# Side-chain substitutions in a minibinder against a coral SBF1/SBF2 domain protein

A phenylalanine projects from one of the target's helices, with an arginine about a turn away, placing an aromatic ring beside a positive charge. The target is an SBF1/SBF2 domain-containing protein from stony corals (Scleractinia), possibly a single domain of it, and the binder is a 78-residue miniprotein. All structures here, and all verdicts on binding, are computed rather than measured.

Target sequence: MFPVMKRLLHIFSLFLFRCNQADDFEPAKILMNMCFTFFLEVNKEGEEPARQFIVPYLREQPIWKSLRFWNAAFFDAVHSEREIPAISRDVWHSWSPQEQSEYKECDKNSTFAKLGTFLSNMKAFGLSNDTCDEFLHKMSTIADLSDGK

Starting binder: SETTKLAPLTEEQKKQLIKLLKLMIRMLDKEEEESGSESSEEDEDIKETLEAFLDAFEQADPKDMQEIFEEAFEVVDQ

Predicted complex (target, then binder):
Amino acid sequence: MFPVMKRLLHIFSLFLFRCNQADDFEPAKILMNMCFTFFLEVNKEGEEPARQFIVPYLREQPIWKSLRFWNAAFFDAVHSEREIPAISRDVWHSWSPQEQSEYKECDKNSTFAKLGTFLSNMKAFGLSNDTCDEFLHKMSTIADLSDGK
Amino acid sequence: SETTKLAPLTEEQKKQLIKLLKLMIRMLDKEEEESGSESSEEDEDIKETLEAFLDAFEQADPKDMQEIFEEAFEVVDQ
């Protein structure tokens, strides 16, 4: 017996394929986040309620194997969706060297946390350890996590 | 017996879904323009479905919106 996807989940799957073909990753970024936040409550008689996330319905898609997708999504998370506020050049230059150093460390730690989350998500979509290691290596330079600093 | 229902969505999740539906419709429109306005019967059906869900989601109050989401994520059968 195989699951029957409902109309919307089926349509999401079709669009994940199109996102990969078109290199139009914004819908796929949203679906990635929905996979880990949207869930069904399953109540069976005599059992505790269980959560069934929607990721199993969407996991088998070529876009999740695309490093182009993961690279673009991580770049956007680090540079366009910052948790640590970007500051103006004037504010930066008004700070002491100690304040500048603390900001850099805080920003680096935030970026490192995002990298860990992305690696966890990539593993959940079935990417190999070798692929995840490659991603980690490439993104460490963007996140300023390389030893060369 | 077994029951399955979509967990209640936060306001942020609802906005996220509406944004997604709009992007998907826009993607279909862009593909149609680039291909010379020819679209498949499947693409027209998908677009009509997305537009119906989007209209329902944008005009629904929170209670109706939850019911719509539950229909969209209705459980697989046996």
């Amino acid at each position: 017996m195989f699951p029957v996807m409902k109309r919307l989940l089926h349509i999401f799957s079709l669009f994940l394929f199109r996102c990969n073909q078109a290199d139009d990753f914004e819908p796929a970024k949203i679906l990635m986040n929905m996979c880990f936040t949207f869930f069904l409550e399953v109540n069976k008689e005599g059992e505790e309620p269980a959560r069934q996330f929607i990721v199993p319905y969407l996991r088998e898609q070529p876009i999740w194997k695309s490093l182009r997708f993961w690279n673009a999504a991580f770049f956007d998370a680090v540079h366009s969706e910052r948790e640590i506020p970007a500051i103006s050049r004037d504010v930066w230059h008004s700070w002491s060297p100690q304040e500048q150093s603390e900001y850099k460390e805080c920003d680096k730690n935030s970026t490192f946390a995002k990298l860990g989350t992305f690696l966890s998500n990539m593993k959940a979509f079935g990417l190999s350890n070798d692929t995840c290691d490659e991603f980690l290596h490439k993104m460490s330079t963007i996140a300023d996590l390389s030893d060369g600093k | 017996s077994e029951t399955t229902k979509l967990a209640p969505l936060t306001e942020e999740q609802k906005k996220q879904l509406i944004k997604l539906l709009k992007l998907m419709i826009r993607m279909l429109d862009k593909e149609e323009e680039e291909s010379g306005s020819e679209s498949s019967e499947e693409d027209e059906d998908i677009k009509e479905t997305l537009e119906a869900f989007l209209d329902a989601f944008e005009q629904a109050d929170p209670k109706d919106m939850q019911e719509i989401f539950e229909e969209a994520f209705e459980v697989v059968d046996q």

That phenylalanine is the target's Phe15, and the arginine is its Arg18. The binder lays three helices against this helical face, while its N-terminal strand pairs with the target's strand from Phe39 to Asn43. Each design is compared with the parent sequence, meaning the best binder up to that point.

## E42R

E42R, in the binder's second helix, leaves predicted binding as it is. Glu42 only grazes the target's Leu14, whereas arginine packs against it, presumably through its long aliphatic stem. The added contact brings no evident benefit, and the parent sequence stays.

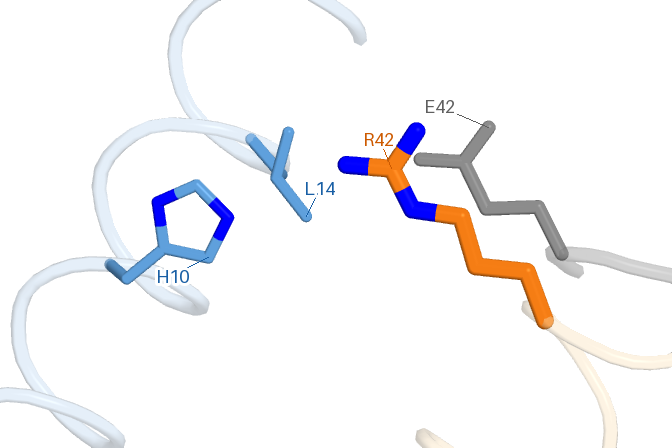
E42R near the target's His10 and Leu14, with the old side chain gray, the new one orange and target residues blue. Throughout, dashed lines are the polar contacts of just the one model drawn; the text goes by what most predictions agree on, which may be fewer bonds.

## Q78E

The Q78E variant, modelled with the target, seems no different as a binder. Neither glutamine nor glutamate makes lasting target contact from the binder's C-terminus, which probably explains why the extra charge matters little. The substitution is not kept.

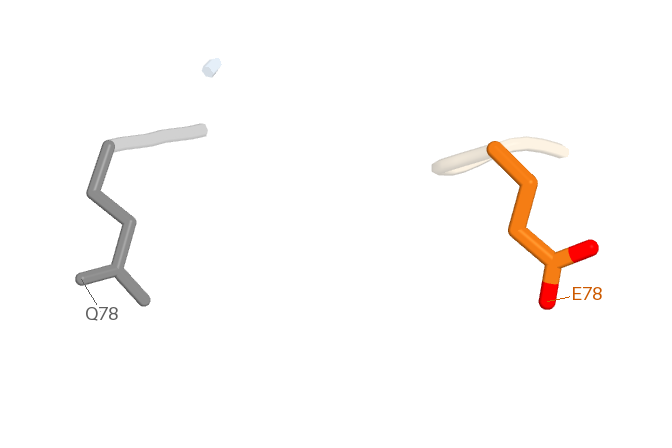
Q78E, with the old binder laid onto the new pose and no target residue near enough to draw.

## M24L

The predicted effect of M24L on target engagement is negligible. In the binder's first helix, Met24 rests on the target's Phe12 and Phe15. Leucine keeps both and also reaches the target's Pro27. Either hydrophobic side chain appears to suit this aromatic surface, and Met24 remains.

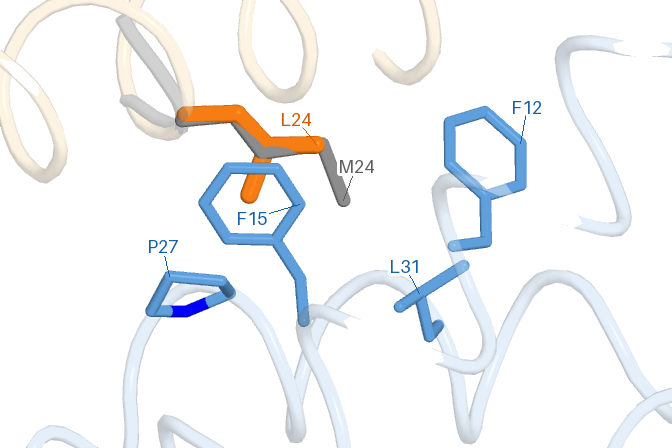
M24L among the target's Phe12, Phe15, Pro27 and Leu31.

## E42A, E71R and A72G

With E42A, E71R and A72G together, predicted affinity rises above that of the parent sequence. Ala42 gives up the faint contact with the target's Leu14, and position 71, in the third helix, has no steady target contact before or after. Ala72 packs on the target's Leu8, while Gly72 merely brushes the target's Val4.

The gains lie elsewhere: the binder's Asp45 forms a salt bridge with the target's Arg7, and the binder's Phe53 and Glu70 pack on the target's Val4 and Phe2, respectively. The helices may settle differently, but no single substitution can take the credit. This design becomes the parent sequence.

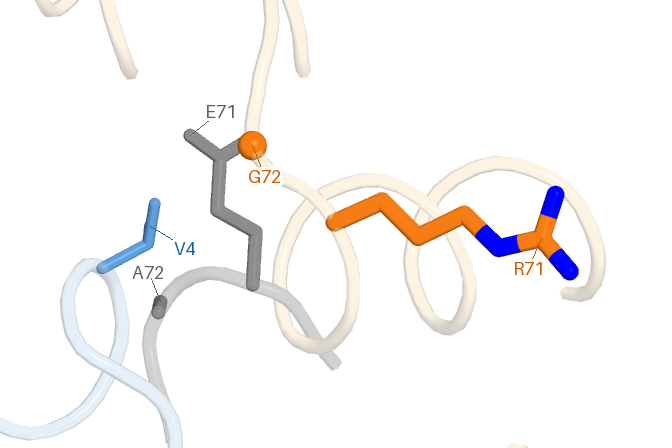
A72G and E71R with the target's Val4, the old binder laid onto the new pose.

## M27L, L50I and E70F

After M27L, L50I and E70F, the binder is predicted to hold the target far more loosely. Met27, in the first helix, spans the target's Phe15, Arg18 and Cys19, but the shorter leucine retains only Phe15. Ile50 preserves leucine's packing on the target's Ile11 and Phe15. Phe70 loses glutamate's contact with the target's Phe2 and just skims its Val4.

Lost reach at position 27 and lost packing at 70 are both plausible causes, and this design cannot separate them. All three substitutions are dropped.

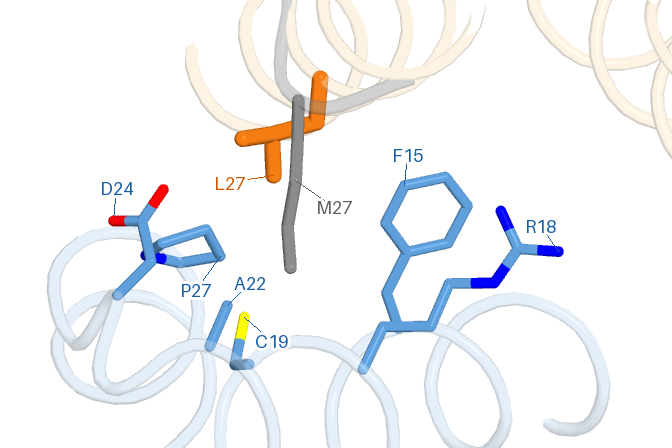
M27L beside the target's Phe15, Arg18, Cys19, Ala22, Asp24 and Pro27.

## F53L

F53L renders the binder neither more nor less potent in the prediction. Phe53, in the second helix, packs on the target's Val4 and Leu8, whereas leucine scarcely reaches Leu8. The binder's Phe69 and Phe73 gain contact with Val4, but salt bridges to the target's Glu26 and Arg7 disappear. Gains and losses may cancel, and the parent sequence stands.

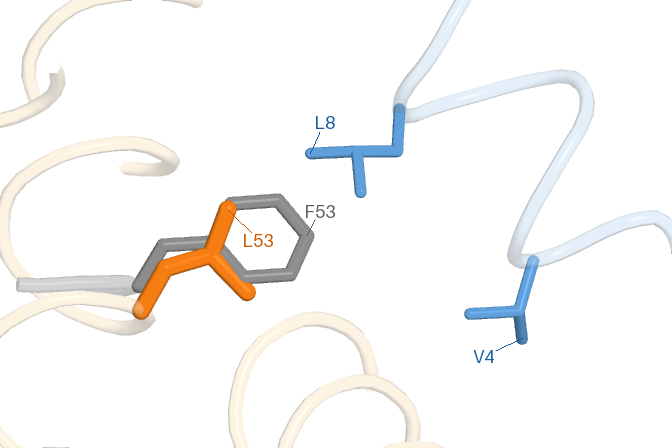
F53L next to the target's Val4 and Leu8.

## E70V

E70V, in the binder's third helix, weakens predicted binding. Glu70 packs on the target's Phe2, while the short, branched valine finds no steady partner. The binder's Glu2 also loses the target's Val42. Reach may count for more than hydrophobicity at this position, and glutamate is retained.

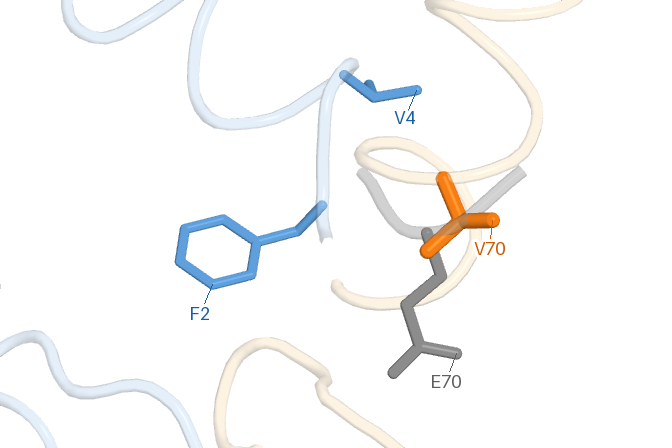
E70V with the target's Phe2 and Val4.

## Q16E

Modelled in the complex, the Q16E variant appears to bind about as well as the parent sequence. Gln16, in the first helix, lightly touches the target's Ile30, Asn33, Met34, Thr37 and Phe38. Glutamate packs on Ile30 alone, with no salt bridge to exploit its charge. The exchange looks even and is not carried forward.

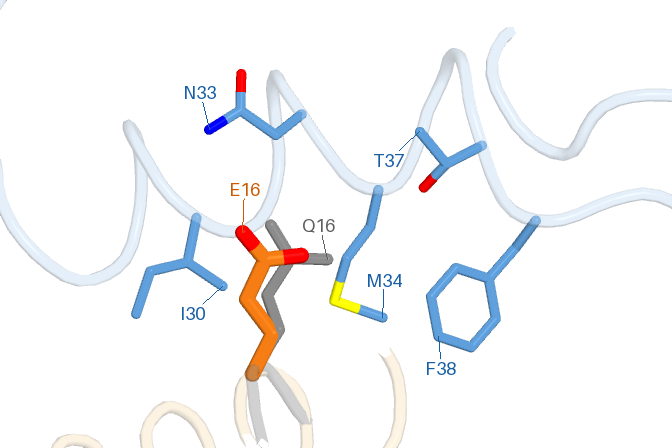
Q16E facing the target's Ile30, Asn33, Met34, Thr37 and Phe38.

## L28K

L28K reduces predicted target engagement. Leu28, in the first helix, packs on the target's Phe15. Lysine keeps that contact but brings a positive charge close to the target's Arg18, so repulsion is a likely cause. The binder's Ser1 also loses a hydrogen bond to the target's Glu45. Leucine stays.

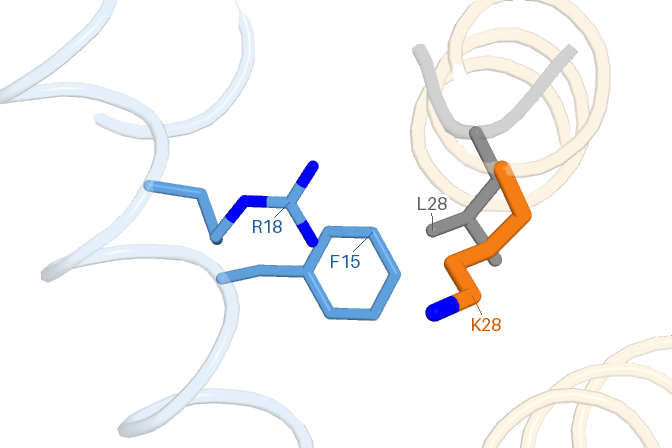
L28K beside the target's Phe15 and Arg18.

## T3S

For T3S, computed affinity matches that of the parent sequence. In the binder's strand, both threonine and serine hydrogen-bond to the target's Asn43, backbone to backbone. That pairing does not involve threonine's methyl group, which probably explains the tolerance. The parent sequence is unchanged.

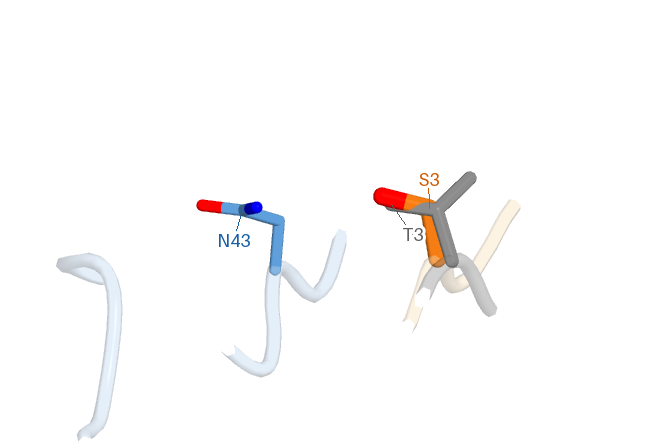
T3S alongside the target's Asn43.

## K19R

After K19R, the binder is expected to hold on about as tightly as before. Lys19, in the first helix, forms a salt bridge with the target's Glu26 and packs on its Ile30. Arginine does both and adds packing on Glu26. The two long, positive side chains seem interchangeable, and lysine remains.

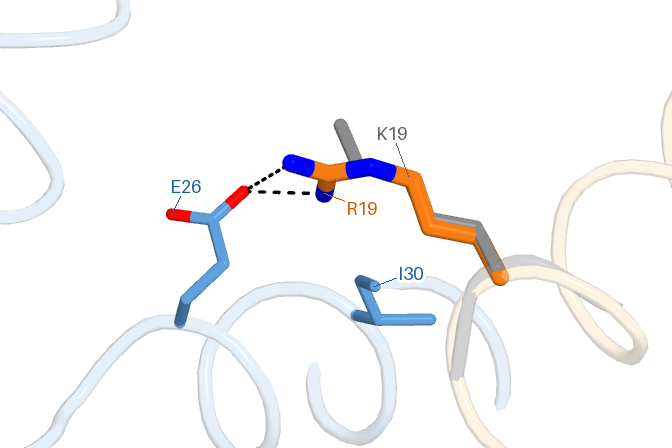
K19R with the target's Glu26 and Ile30.

## F53M

F53M makes the binder more potent in the prediction. Methionine gives up the ring's contact with the target's Val4 but stays packed on its Leu8. The binder's Phe69 and Phe73 pick up Val4, and its Leu6 gains the target's Phe38, although salt bridges to the target's Glu26 and Arg7 and a hydrogen bond to its Glu45 are lost.

Leucine at position 53 produces a similar rearrangement, yet nearly lets go of Leu8. Flexible, unbranched methionine may make room for the third helix while still reaching that residue. This design becomes the parent sequence.

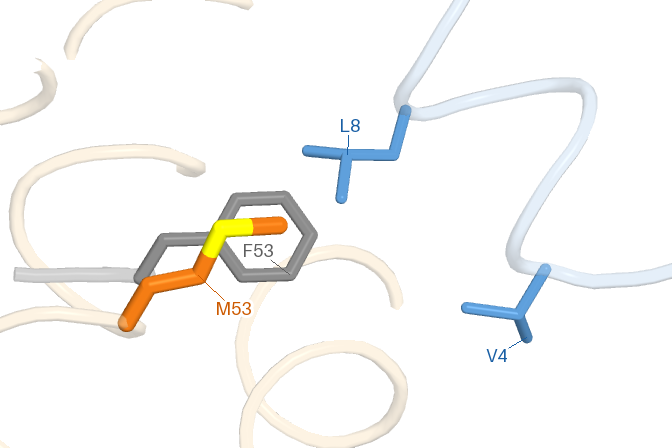
F53M next to the target's Val4 and Leu8.

## L6I, Q13Y and L23Y

L6I, Q13Y and L23Y together greatly weaken predicted binding. In the binder's strand, Ile6 keeps the target's Phe38 but trades its Met5 for its Phe2 and Leu40. In the first helix, Tyr13 packs on the target's Thr37 and Phe38 but lacks glutamine's hydrogen bond to the Thr37 backbone. Tyr23 keeps leucine's contacts with the target's Glu26 and Pro27 and adds a hydrogen bond to its Asp24.

Meanwhile, the binder's Ala7, Leu9 and Leu20 lose packing on the target's Glu41, Phe38 and Met34, respectively. The bulky rings may displace their neighbours, though no substitution can be singled out. None is kept.

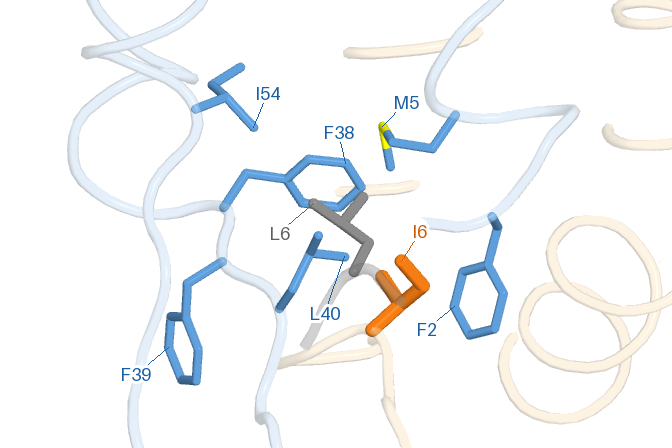
L6I among the target's Phe2, Met5, Phe38, Phe39, Leu40 and Ile54.

## D43T, E70V and F73N

The variant carrying D43T, E70V and F73N is modelled as a much weaker binder. Neutral Thr43, in the second helix, cannot reproduce aspartate's salt bridge with the target's Arg18. Position 70 now only grazes the target's Val4, whether glutamate or valine. Phe73 covers the target's Val4, Arg7, Leu8 and Ile11, while small, polar asparagine holds none of them.

The binder's Asp45 also replaces its Asp77 in pairing with the target's Arg7. Losing the ring and the Arg18 bridge could each be costly, and the design is set aside.

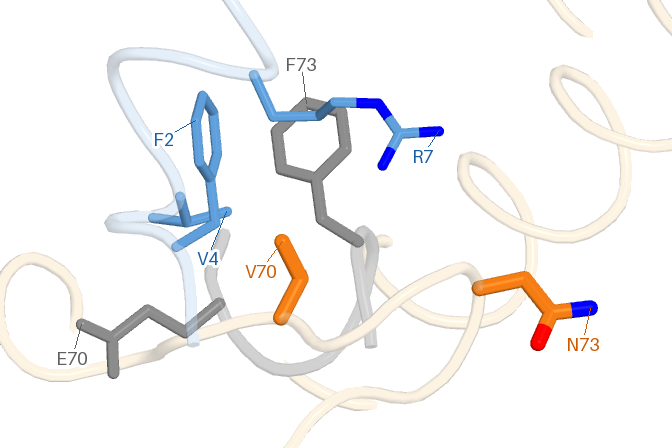
F73N and E70V with the target's Phe2, Val4 and Arg7, the old binder laid onto the new pose.

## L20W

With L20W, predicted engagement falls sharply. Leu20, in the first helix, nestles among the target's Phe12, Pro27, Ile30, Leu31 and Met34. Tryptophan gains the target's Phe15 but loses Met34, and the binder's Met24 loses the target's Phe12. The indole is probably too large for this hydrophobic pocket, and leucine is retained.

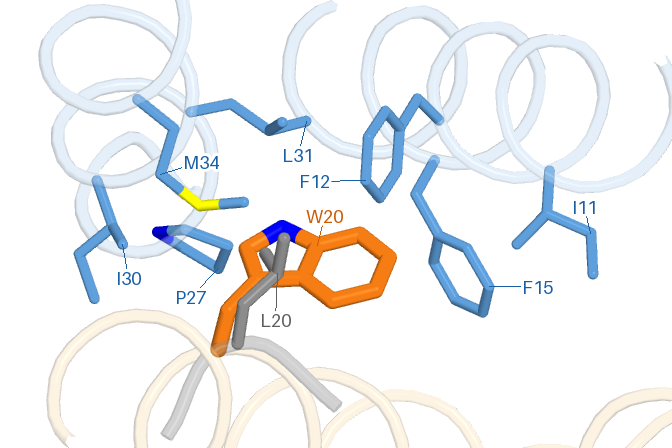
L20W among the target's Ile11, Phe12, Phe15, Pro27, Ile30, Leu31 and Met34.

## M27E, L28F and V76E

Combining M27E, L28F and V76E lowers predicted affinity far below that of the parent sequence. Glu27 keeps the target's Phe15, loses methionine's packing on its Arg18 and Cys19, and puts a negative charge near its Asp24. Phe28 adds the target's Arg18 to leucine's Phe15 contact. In the third helix, Glu76 packs on the target's Pro3, where valine only brushes its Arg7.

The binder's Ile46 also shifts from the target's Phe15 to its Ile11. Repulsion at position 27 is a plausible contributor but is not tested alone. The parent sequence stands.

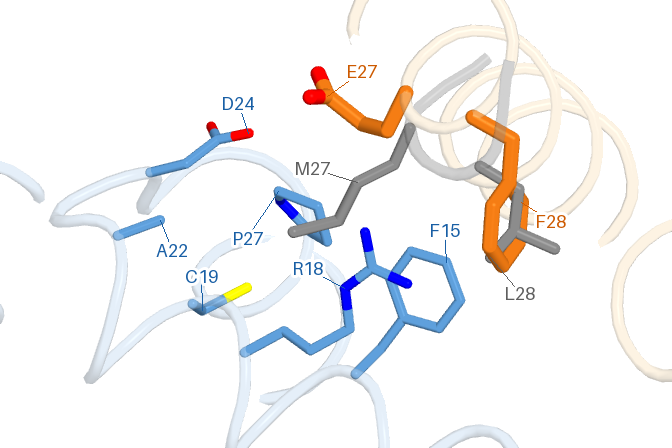
M27E and L28F near the target's Phe15, Arg18, Cys19, Ala22, Asp24 and Pro27.

## The resulting binder

The best design carries E42A, F53M, E71R and A72G. It is predicted to bind far better than the starting binder, and its interface is modelled with confidence.

Final binder: SETTKLAPLTEEQKKQLIKLLKLMIRMLDKEEEESGSESSEADEDIKETLEAMLDAFEQADPKDMQEIFERGFEVVDQ

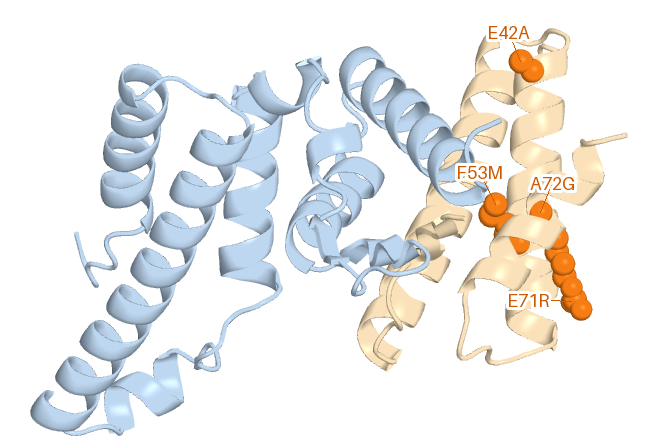
The final complex, with the target pale blue, the binder pale orange and side chains that differ from the start as orange spheres.

## What this target wants

The predictions favor a hydrophobic collar around the target's Phe15, supplied by the binder's Met24, Met27, Leu28, Ile46 and Leu50, with leucine also acceptable at 24. The binder's acidic Glu31 and Asp43 complement the target's Arg18, and leucine at 20 fits the pocket beside the target's Phe12.

Against the target's Val4 and Leu8, the favored arrangement is flexible methionine at binder position 53 with aromatic rings at 69 and 73, while the binder's Asp77 pairs with the target's Arg7. At the other edge, backbone pairing through binder positions 3, 5 and 7 anchors the strand, and Gln13 hydrogen-bonds to the target's Thr37.

The predictions argue against tryptophan at binder position 20, a positive charge at 28 and, at least while it reaches the target's Phe2, replacing Glu70 with valine. Less certainly, because the evidence comes from combined substitutions, they discourage shortening or charging Met27, neutralizing Asp43, removing the ring at 73 and placing tyrosines at 13 and 23.